Editing a Nanobody Against a Fungal Phosphotransferase Domain

The surface covered here is a patch that mixes acidic residues with aromatic ones, formed by two strands, the loops beside them and a short stretch of helix. It belongs to an aminoglycoside phosphotransferase domain-containing protein from Aspergillaceae, and the binder is a nanobody. Both the structures and the outcomes below are computer predictions; nothing has been measured at the bench.

Target sequence: MEPMISPVSDPHSRDLEGDFPLDGRNLDSVTDEALAGFLESAPVLHKLGATKVVRLSRHLVMKGGGSVLPCEAETLNFVASKTGIRAPRVHRAFQVEDETQYFGTKGYIVMDFIAG

Starting nanobody, numbered sequentially along the chain: QVQLVESGGGLVQAGGSLRLSCAASGRTSSIKTMGWFRQAPGKEREFVAAINLENGSTYYADSVKGRFTISRDNAKNTVYLQMNSLKPEDTAVYYCAAAARRGSPSSVKIVDLYWGQGTQVTVSS

This is the structural model for those sequences.
Amino acid sequence: MEPMISPVSDPHSRDLEGDFPLDGRNLDSVTDEALAGFLESAPVLHKLGATKVVRLSRHLVMKGGGSVLPCEAETLNFVASKTGIRAPRVHRAFQVEDETQYFGTKGYIVMDFIAG
Amino acid sequence: QVQLVESGGGLVQAGGSLRLSCAASGRTSSIKTMGWFRQAPGKEREFVAAINLENGSTYYADSVKGRFTISRDNAKNTVYLQMNSLKPEDTAVYYCAAAARRGSPSSVKIVDLYWGQGTQVTVSS
Repeated sequence: MEPMISPVSDPHSRDLEGDFPLDGRNLDSVTDEALAGFLESAPVLHKLGATKVVRLSRHLVMKGGGSVLPCEAETLNFVASKTGIRAPRVHRAFQVEDETQYFGTKGYIVMDFIAG
Repeated sequence: QVQLVESGGGLVQAGGSLRLSCAASGRTSSIKTMGWFRQAPGKEREFVAAINLENGSTYYADSVKGRFTISRDNAKNTVYLQMNSLKPEDTAVYYCAAAARRGSPSSVKIVDLYWGQGTQVTVSS
């Protein structure tokens, strides 16, 4: 008999848990530079033009792109704090230089992953 | 630390003109791009125009091309937005923005965005 996988553990769920770049890491210990790199390597949930949403962990996603600005992060946090609607909380926002963008920057917002 | 101060907003009739100014102060040598965004009530902040301070290249949102001109005076660290042929849909709070490098040794060049407090532009029909 195979000594392998427990049937209680969803094999797909376990693979997802083991594949995220922030597995075993606290977000506070991760630099903005490292987060920018994960936009290129983390599992992609959604892509629309130059904007991507990637999974950082079971609980976190990151949105990145040239049209991503700090005011989007402020709006999300307002909704989370003022309504009874469950909305993602923003944990980090930052910008990098990107000469291909109209303002010369690419923005990054780390927020809750909300399943469903 | 970078501070941005806008001026020149106000009320103007459709077809009229306004000139916005943005003066930067503080650690201005780190600024690589300056420009303008705007935000109308109930809308997200949107890009209007930018100028690359290193090479002078300019960029415009499609909605303002041919009507708005961004320019600079590097001696004063001031950028201007000349707004001509104004329309009611140009009504918004206009924000000056600057992207300034942190000077990281990394190949990933983190920038900080700085914003002015905004200046209201209202275009009456």

On the target, F94, Q95, V96 and E97 run along one strand and T105 lies on another. D32, E33 and P70 are helical, while L69, E99, Y102, F103 and G104 sit in loops. The binder's CDR3 does most of the covering. Its V111 and K109 pair backbone to backbone with target Q95 and E97, its V108 and I110 lie over D32, E33, F94 and V96, and its L113 rests on P70, Q95 and F103. Binder T33, F37, F47, A50 and A97 surround F103, and R101 forms a salt bridge with E97. Each design below changes two residues of the parent, the best design so far.

1. The edits are S104→Y and L113→I, both in CDR3. Once they are introduced, the predicted interaction between this binder and the target strengthens. Y104 makes no steady contact with the target, and I113 touches the same P70, Q95 and F103 that L113 did. Elsewhere some contacts disappear, including the salt bridge from binder R102 to D32. The contacts therefore do not explain the gain, and neither edit can be credited alone. This design becomes the parent.

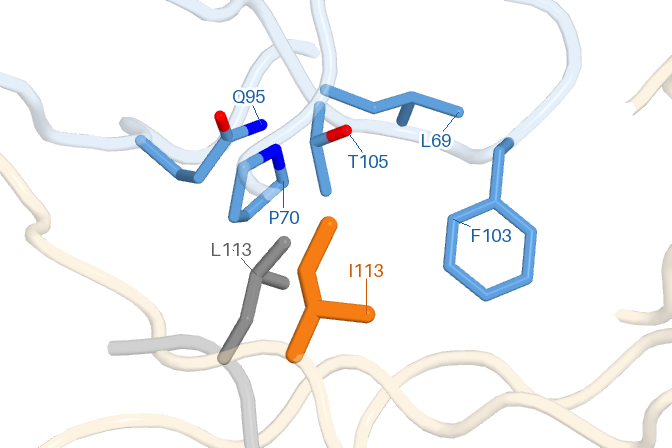
Edit L113→I, with the old side chain in gray, the new one in orange and target residues L69, P70, Q95, F103 and T105 in blue. Only one of the repeated predictions is pictured each time, with dashes for its possible hydrogen bonds; the text follows the consensus of the predictions, so the two can differ.

2. The edits are K32→S in CDR1 and I113→L in CDR3. K32→S with I113→L against the target: unfavorable, by prediction. In the parent, K32 packs against target E97 and forms a salt bridge with it; S32 hardly reaches that residue. L113 keeps P70 and Q95 but gives up F103. Losing a positive charge opposite an acidic residue probably contributes, though the change at 113 may matter too. The parent stays.

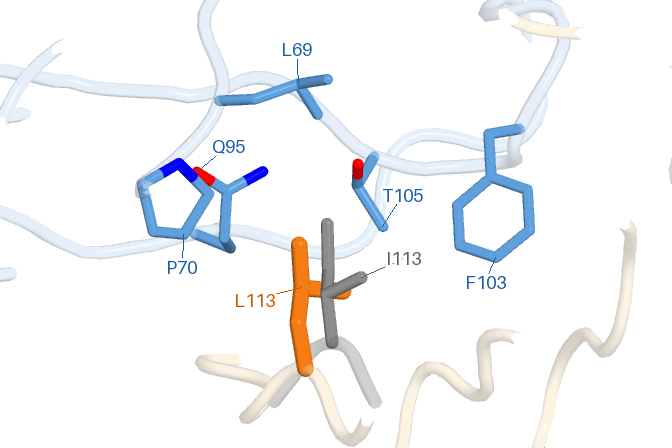
Edit I113→L beside target residues L69, P70, Q95, F103 and T105.

3. The edits are G35→T in CDR1 and I113→T in CDR3. With G35→T and I113→T, this binder is predicted to grip the target far worse. T113 still touches P70 and gains a hydrogen bond to Q95, but it loses F103. The whole binder also shifts, and T33 and F37 move off F103 as well. A smaller, more polar side chain at 113 probably anchors less well against an aromatic ring, but the edit at 35 could equally be behind the shift. The parent stays.

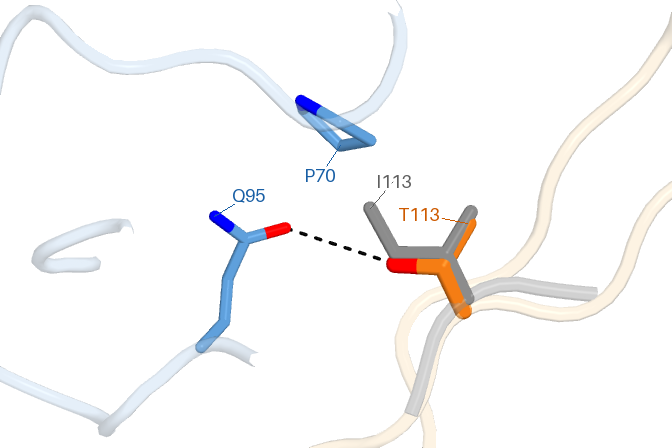
Edit I113→T, with the old binder laid onto the new pose, beside target residues P70 and Q95.

4. The edits are T33→V in CDR1 and I113→K in CDR3. Once they are introduced, the predicted interaction between this binder and the target weakens greatly. In the parent, T33 packs against target F103, and I113 against P70, Q95 and F103. The new design has no reliable predicted placement, so its contacts cannot be read. A likely reason is that lysine brings a charge to a largely nonpolar spot with no acidic partner among those contacts. The contribution of V33 remains unknown. The parent stays.

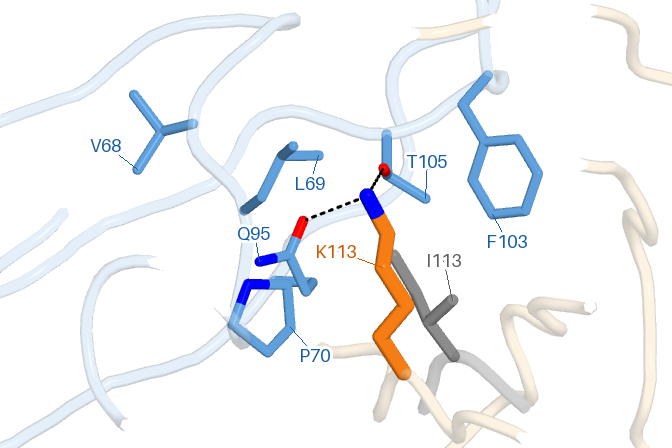
Edit I113→K beside target residues V68, L69, P70, Q95, F103 and T105.

5. The edits are V108→E and I110→V, both in CDR3. V108→E with I110→V against the target: unfavorable, by prediction. V108 packs on target E33 and V96, whereas E108 holds no steady contact. At 110, the light touches on D32, Q95 and V96 remain, but the one on F94 goes. Placing a negative charge near acidic E33 is a plausible cause, with the shorter valine perhaps adding to it. The parent stays.

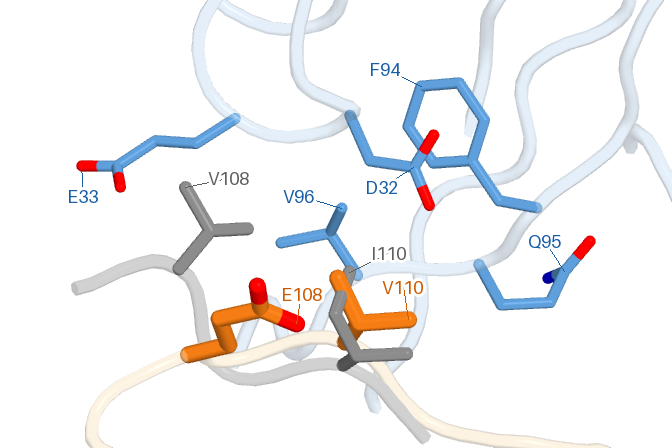
Edits V108→E and I110→V beside target residues D32, E33, F94, Q95 and V96.

6. The edits are I110→Y and V111→R, both in CDR3. With I110→Y and V111→R, this binder is predicted to grip the target far worse. The parent's V111 pairs through its backbone with target Q95 and packs on Q95, V96, E97 and T105; I110 only grazes its neighbors. No dependable placement is predicted for the new design. Replacing a compact nonpolar side chain with a long charged one at 111 may be the larger disturbance, but the pair does not separate the two effects. The parent stays.

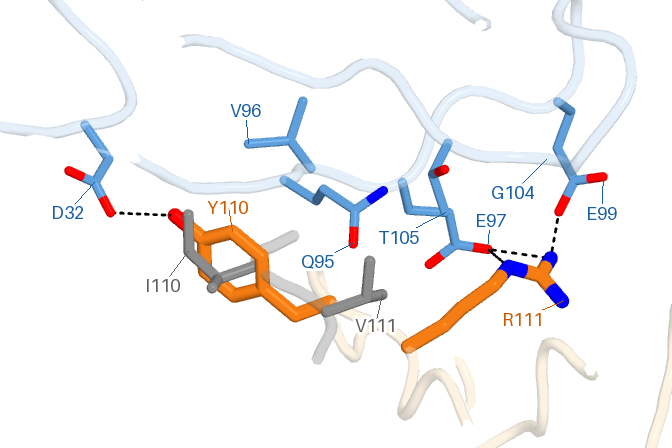
Edits I110→Y and V111→R beside target residues D32, Q95, V96, E97, E99, G104 and T105.

7. The edits are S107→P and I110→L, both in CDR3. Once they are introduced, the predicted interaction between this binder and the target strengthens. S107 had a hydrogen bond to target E33; P107 packs against that residue instead. L110 now rests firmly on D32 and F94, where I110 made only slight contact. The fuller nonpolar contact with F94 may help, though the share due to each edit is unknown. This design becomes the parent.

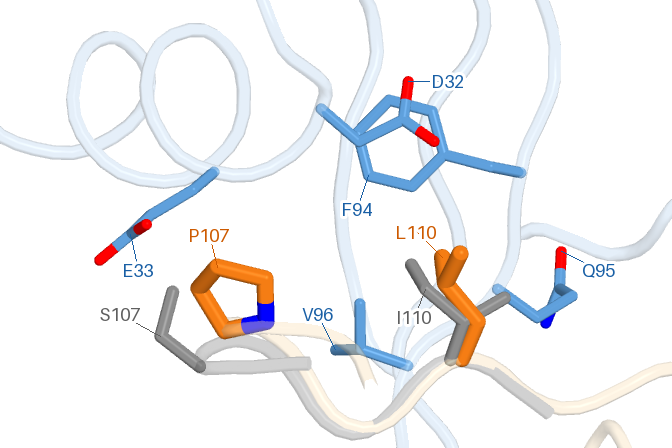
Edits S107→P and I110→L beside target residues D32, E33, F94, Q95 and V96.

8. The edits are T33→H in CDR1 and I113→R in CDR3. T33→H with I113→R against the target: strongly unfavorable, by prediction. In this parent, T33 packs on target F103 and I113 on Q95 and F103. The new design has no trustworthy placement from which to read replacements. As with lysine, arginine probably suits this mostly nonpolar spot poorly, but H33 may also be at fault. The parent stays.

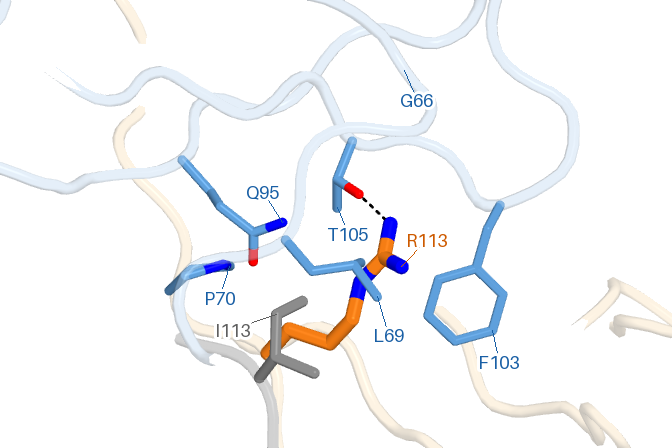
Edit I113→R beside target residues G66, L69, P70, Q95, F103 and T105.

9. The edits are V108→K and L110→E, both in CDR3. With V108→K and L110→E, this binder is predicted to grip the target far worse. V108 had packed on target E33 and V96, and L110 on D32 and F94. The predicted placement is too uncertain to show what the new residues touch. E110 would bring a negative charge toward acidic D32, a likely source of trouble; K108, near E33, evidently does not make up for it. The parent stays.

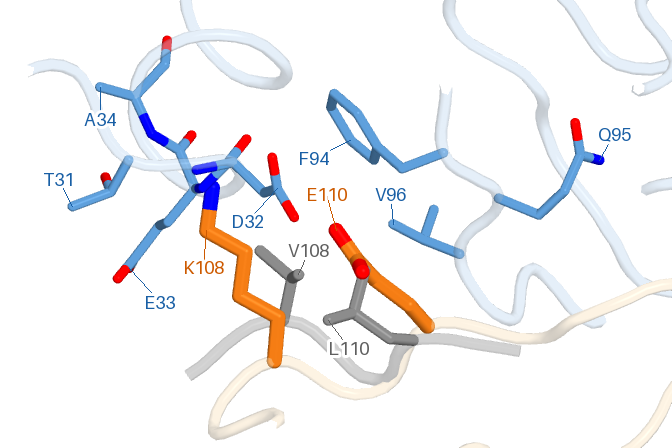
Edits V108→K and L110→E, with the variant laid onto the earlier pose, beside target residues T31, D32, E33, A34, F94, Q95 and V96.

10. The edits are A99→G and V111→T, both in CDR3. Once they are introduced, the predicted interaction between this binder and the target weakens greatly. A99 packs on target F103, while V111 packs on Q95, V96, E97 and T105 and pairs with Q95 through its backbone. Again the prediction settles on no clear placement. Both edits take away nonpolar surface, which may be the reason, but they cannot be told apart. The parent stays.

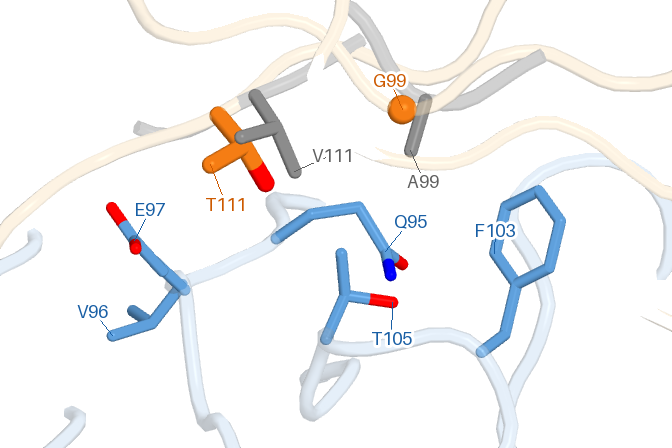
Edits A99→G and V111→T beside target residues Q95, V96, E97, F103 and T105.

11. The edits are Y59→W in CDR2 and L110→N in CDR3. Y59→W with L110→N against the target: strongly unfavorable, by prediction. Y59 packs on target Y102; W59 keeps that contact, adds Q101 and forms a side-chain hydrogen bond to the backbone of T100. N110, however, leaves D32 and F94 and only brushes Q95. The loss of nonpolar contact at 110 may outweigh the gains at 59, although harm from the tryptophan is not excluded. The parent stays.

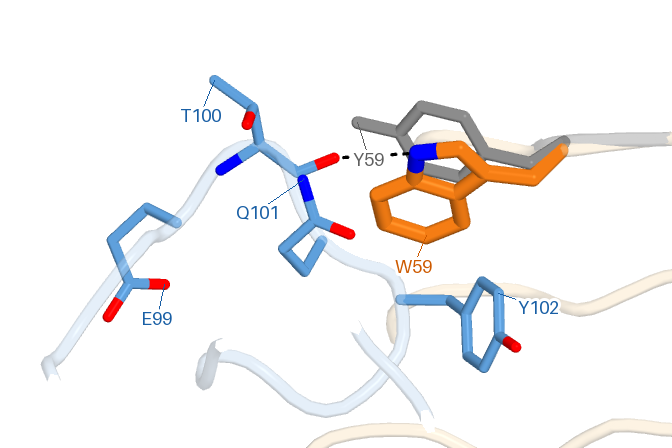
Edit Y59→W, with the old binder laid onto the new pose, beside target residues E99, T100, Q101 and Y102.

12. The edits are K32→A in CDR1 and L110→K in CDR3. With K32→A and L110→K, this binder is predicted to grip the target about the same. A32 nearly loses target E97, on which K32 had packed. K110 gives up its packing on F94 but forms a salt bridge with D32. One positive charge leaves an acidic residue as another arrives at a different one, so the two effects may offset each other. The parent stays.

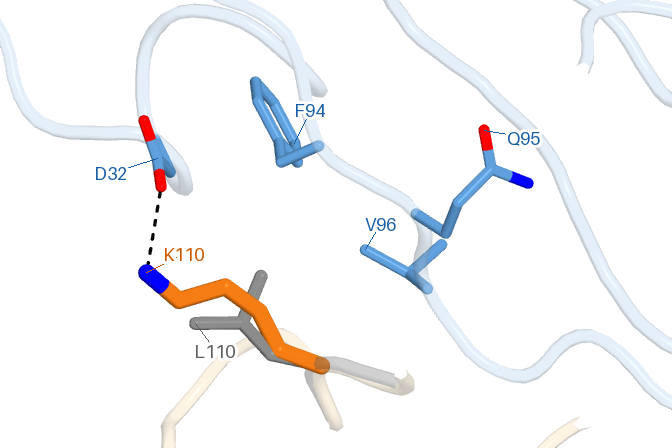
Edit L110→K beside target residues D32, F94, Q95 and V96.

13. The edits are V108→L and L110→Y, both in CDR3. Once they are introduced, the predicted interaction between this binder and the target strengthens. V108 touched target E33 and V96; L108 keeps both and adds D32 and F94. Y110 retains the packing of L110 on D32 and F94 and gains a hydrogen bond to D32. Tyrosine can offer both an aromatic ring and a polar group, which plausibly suits this pair of neighbors, while the larger leucine may also contribute. This design becomes the parent.

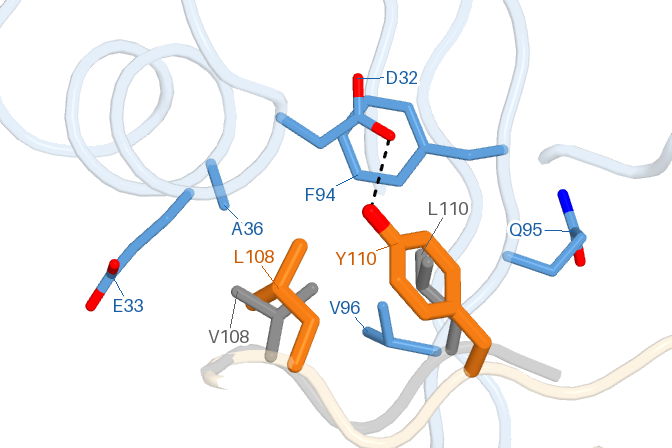
Edits V108→L and L110→Y beside target residues D32, E33, A36, F94, Q95 and V96.

14. The edits are K32→S in CDR1 and Y110→I in CDR3. K32→S with Y110→I against the target: unfavorable, by prediction. In this parent, K32 packs on target E97, forms a salt bridge with E99 and hydrogen-bonds to the backbone of G104; S32 barely meets E97. I110 keeps F94 but loses D32 and its hydrogen bond. Both edits remove polar or charged partners of acidic residues, a reasonable explanation that leaves their shares open. The parent stays.

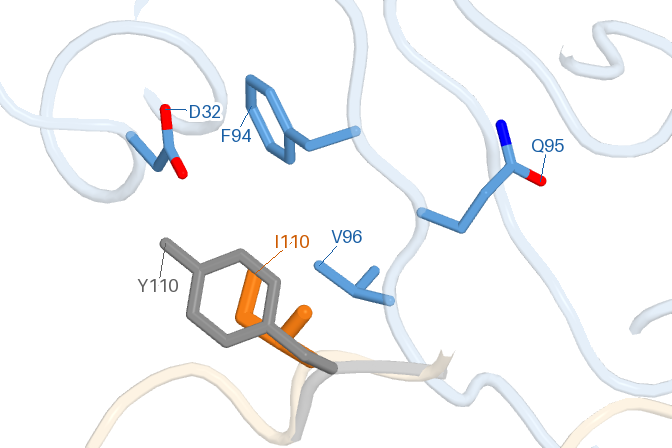
Edit Y110→I beside target residues D32, F94, Q95 and V96.

15. The edits are Y59→L in CDR2 and K109→L in CDR3. With Y59→L and K109→L, this binder is predicted to grip the target far worse. Yet L59 still packs on target Y102, and L109 keeps both its packing on E97 and the backbone pairing there. The only other loss is framework F37 from L69. Removing a positive charge beside acidic E97 may hurt, but the contacts do not account for so large a drop. The parent stays.

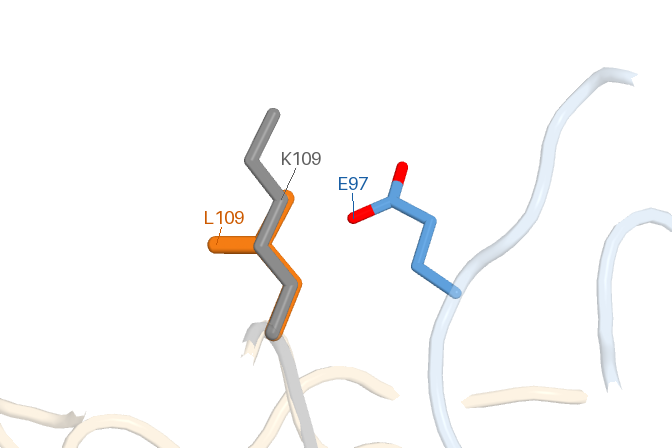
Edit K109→L beside target residue E97.

16. The edits are N55→S and S57→N, both in CDR2. Once they are introduced, the predicted interaction between this binder and the target persists unaltered. Neither position has steady contact with the target before or after, which fits the lack of effect. The parent stays.

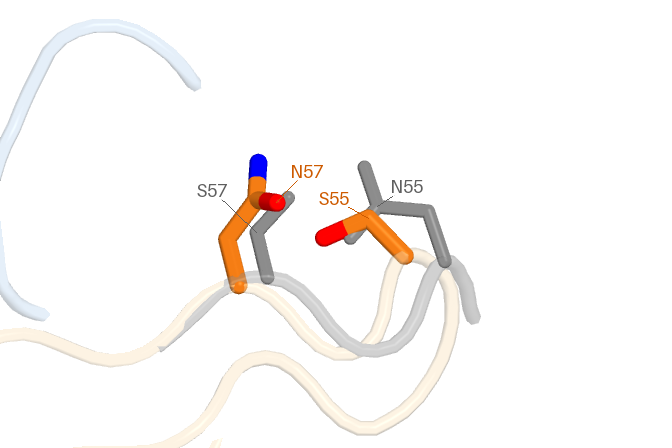
Edits N55→S and S57→N, with no target residue close enough to be drawn.

The best design overall is therefore the one from paragraph 13, carrying S104→Y, S107→P, V108→L, I110→Y and L113→I relative to the start. It is predicted to bind far better than the starting nanobody.

Final sequence: QVQLVESGGGLVQAGGSLRLSCAASGRTSSIKTMGWFRQAPGKEREFVAAINLENGSTYYADSVKGRFTISRDNAKNTVYLQMNSLKPEDTAVYYCAAAARRGYPSPLKYVDIYWGQGTQVTVSS

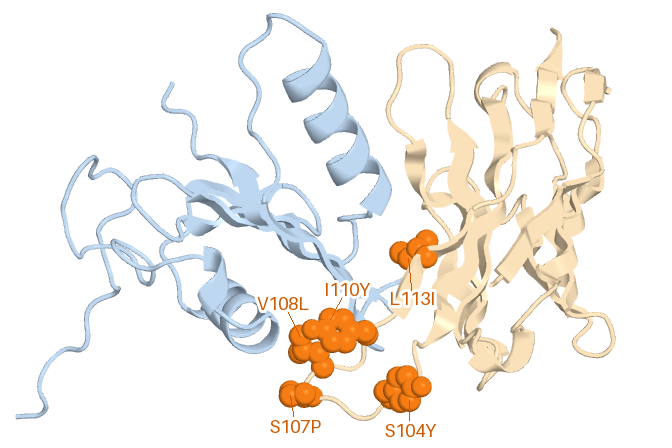
The whole final complex, with the target in pale blue, the binder in pale orange and the side chains that differ from the start as orange spheres.

What the predictions favor is a CDR3 that lies along the target's F94 to E97 strand, with nonpolar side chains where it meets nonpolar surface. At 111, valine is the safe choice, since both designs that replaced it fell sharply, each with a second edit. At 113, isoleucine looks best; threonine, lysine and arginine all came with large losses, though always alongside a CDR1 edit. At 108, leucine or valine is preferred to a charged residue.

Position 110 faces both D32 and F94. Tyrosine serves it well in the final design, and leucine served an earlier one; lysine was tolerated, while glutamate and asparagine appeared only in much weaker designs. The acidic residues E97 and E99 favor positive charge from the binder: keep K32, R101 and K109, remembering that R101 was never varied and that alanine at 32 was tolerated in one pairing. Around F103 and Y102, T33, A99 and Y59 are best left alone, although no edit there was tested by itself.

Above all, avoid adding negative charge near D32 and E33, or charge of either sign at 113. Positions 55 and 57, which stay clear of the target, appear free to vary between serine and asparagine.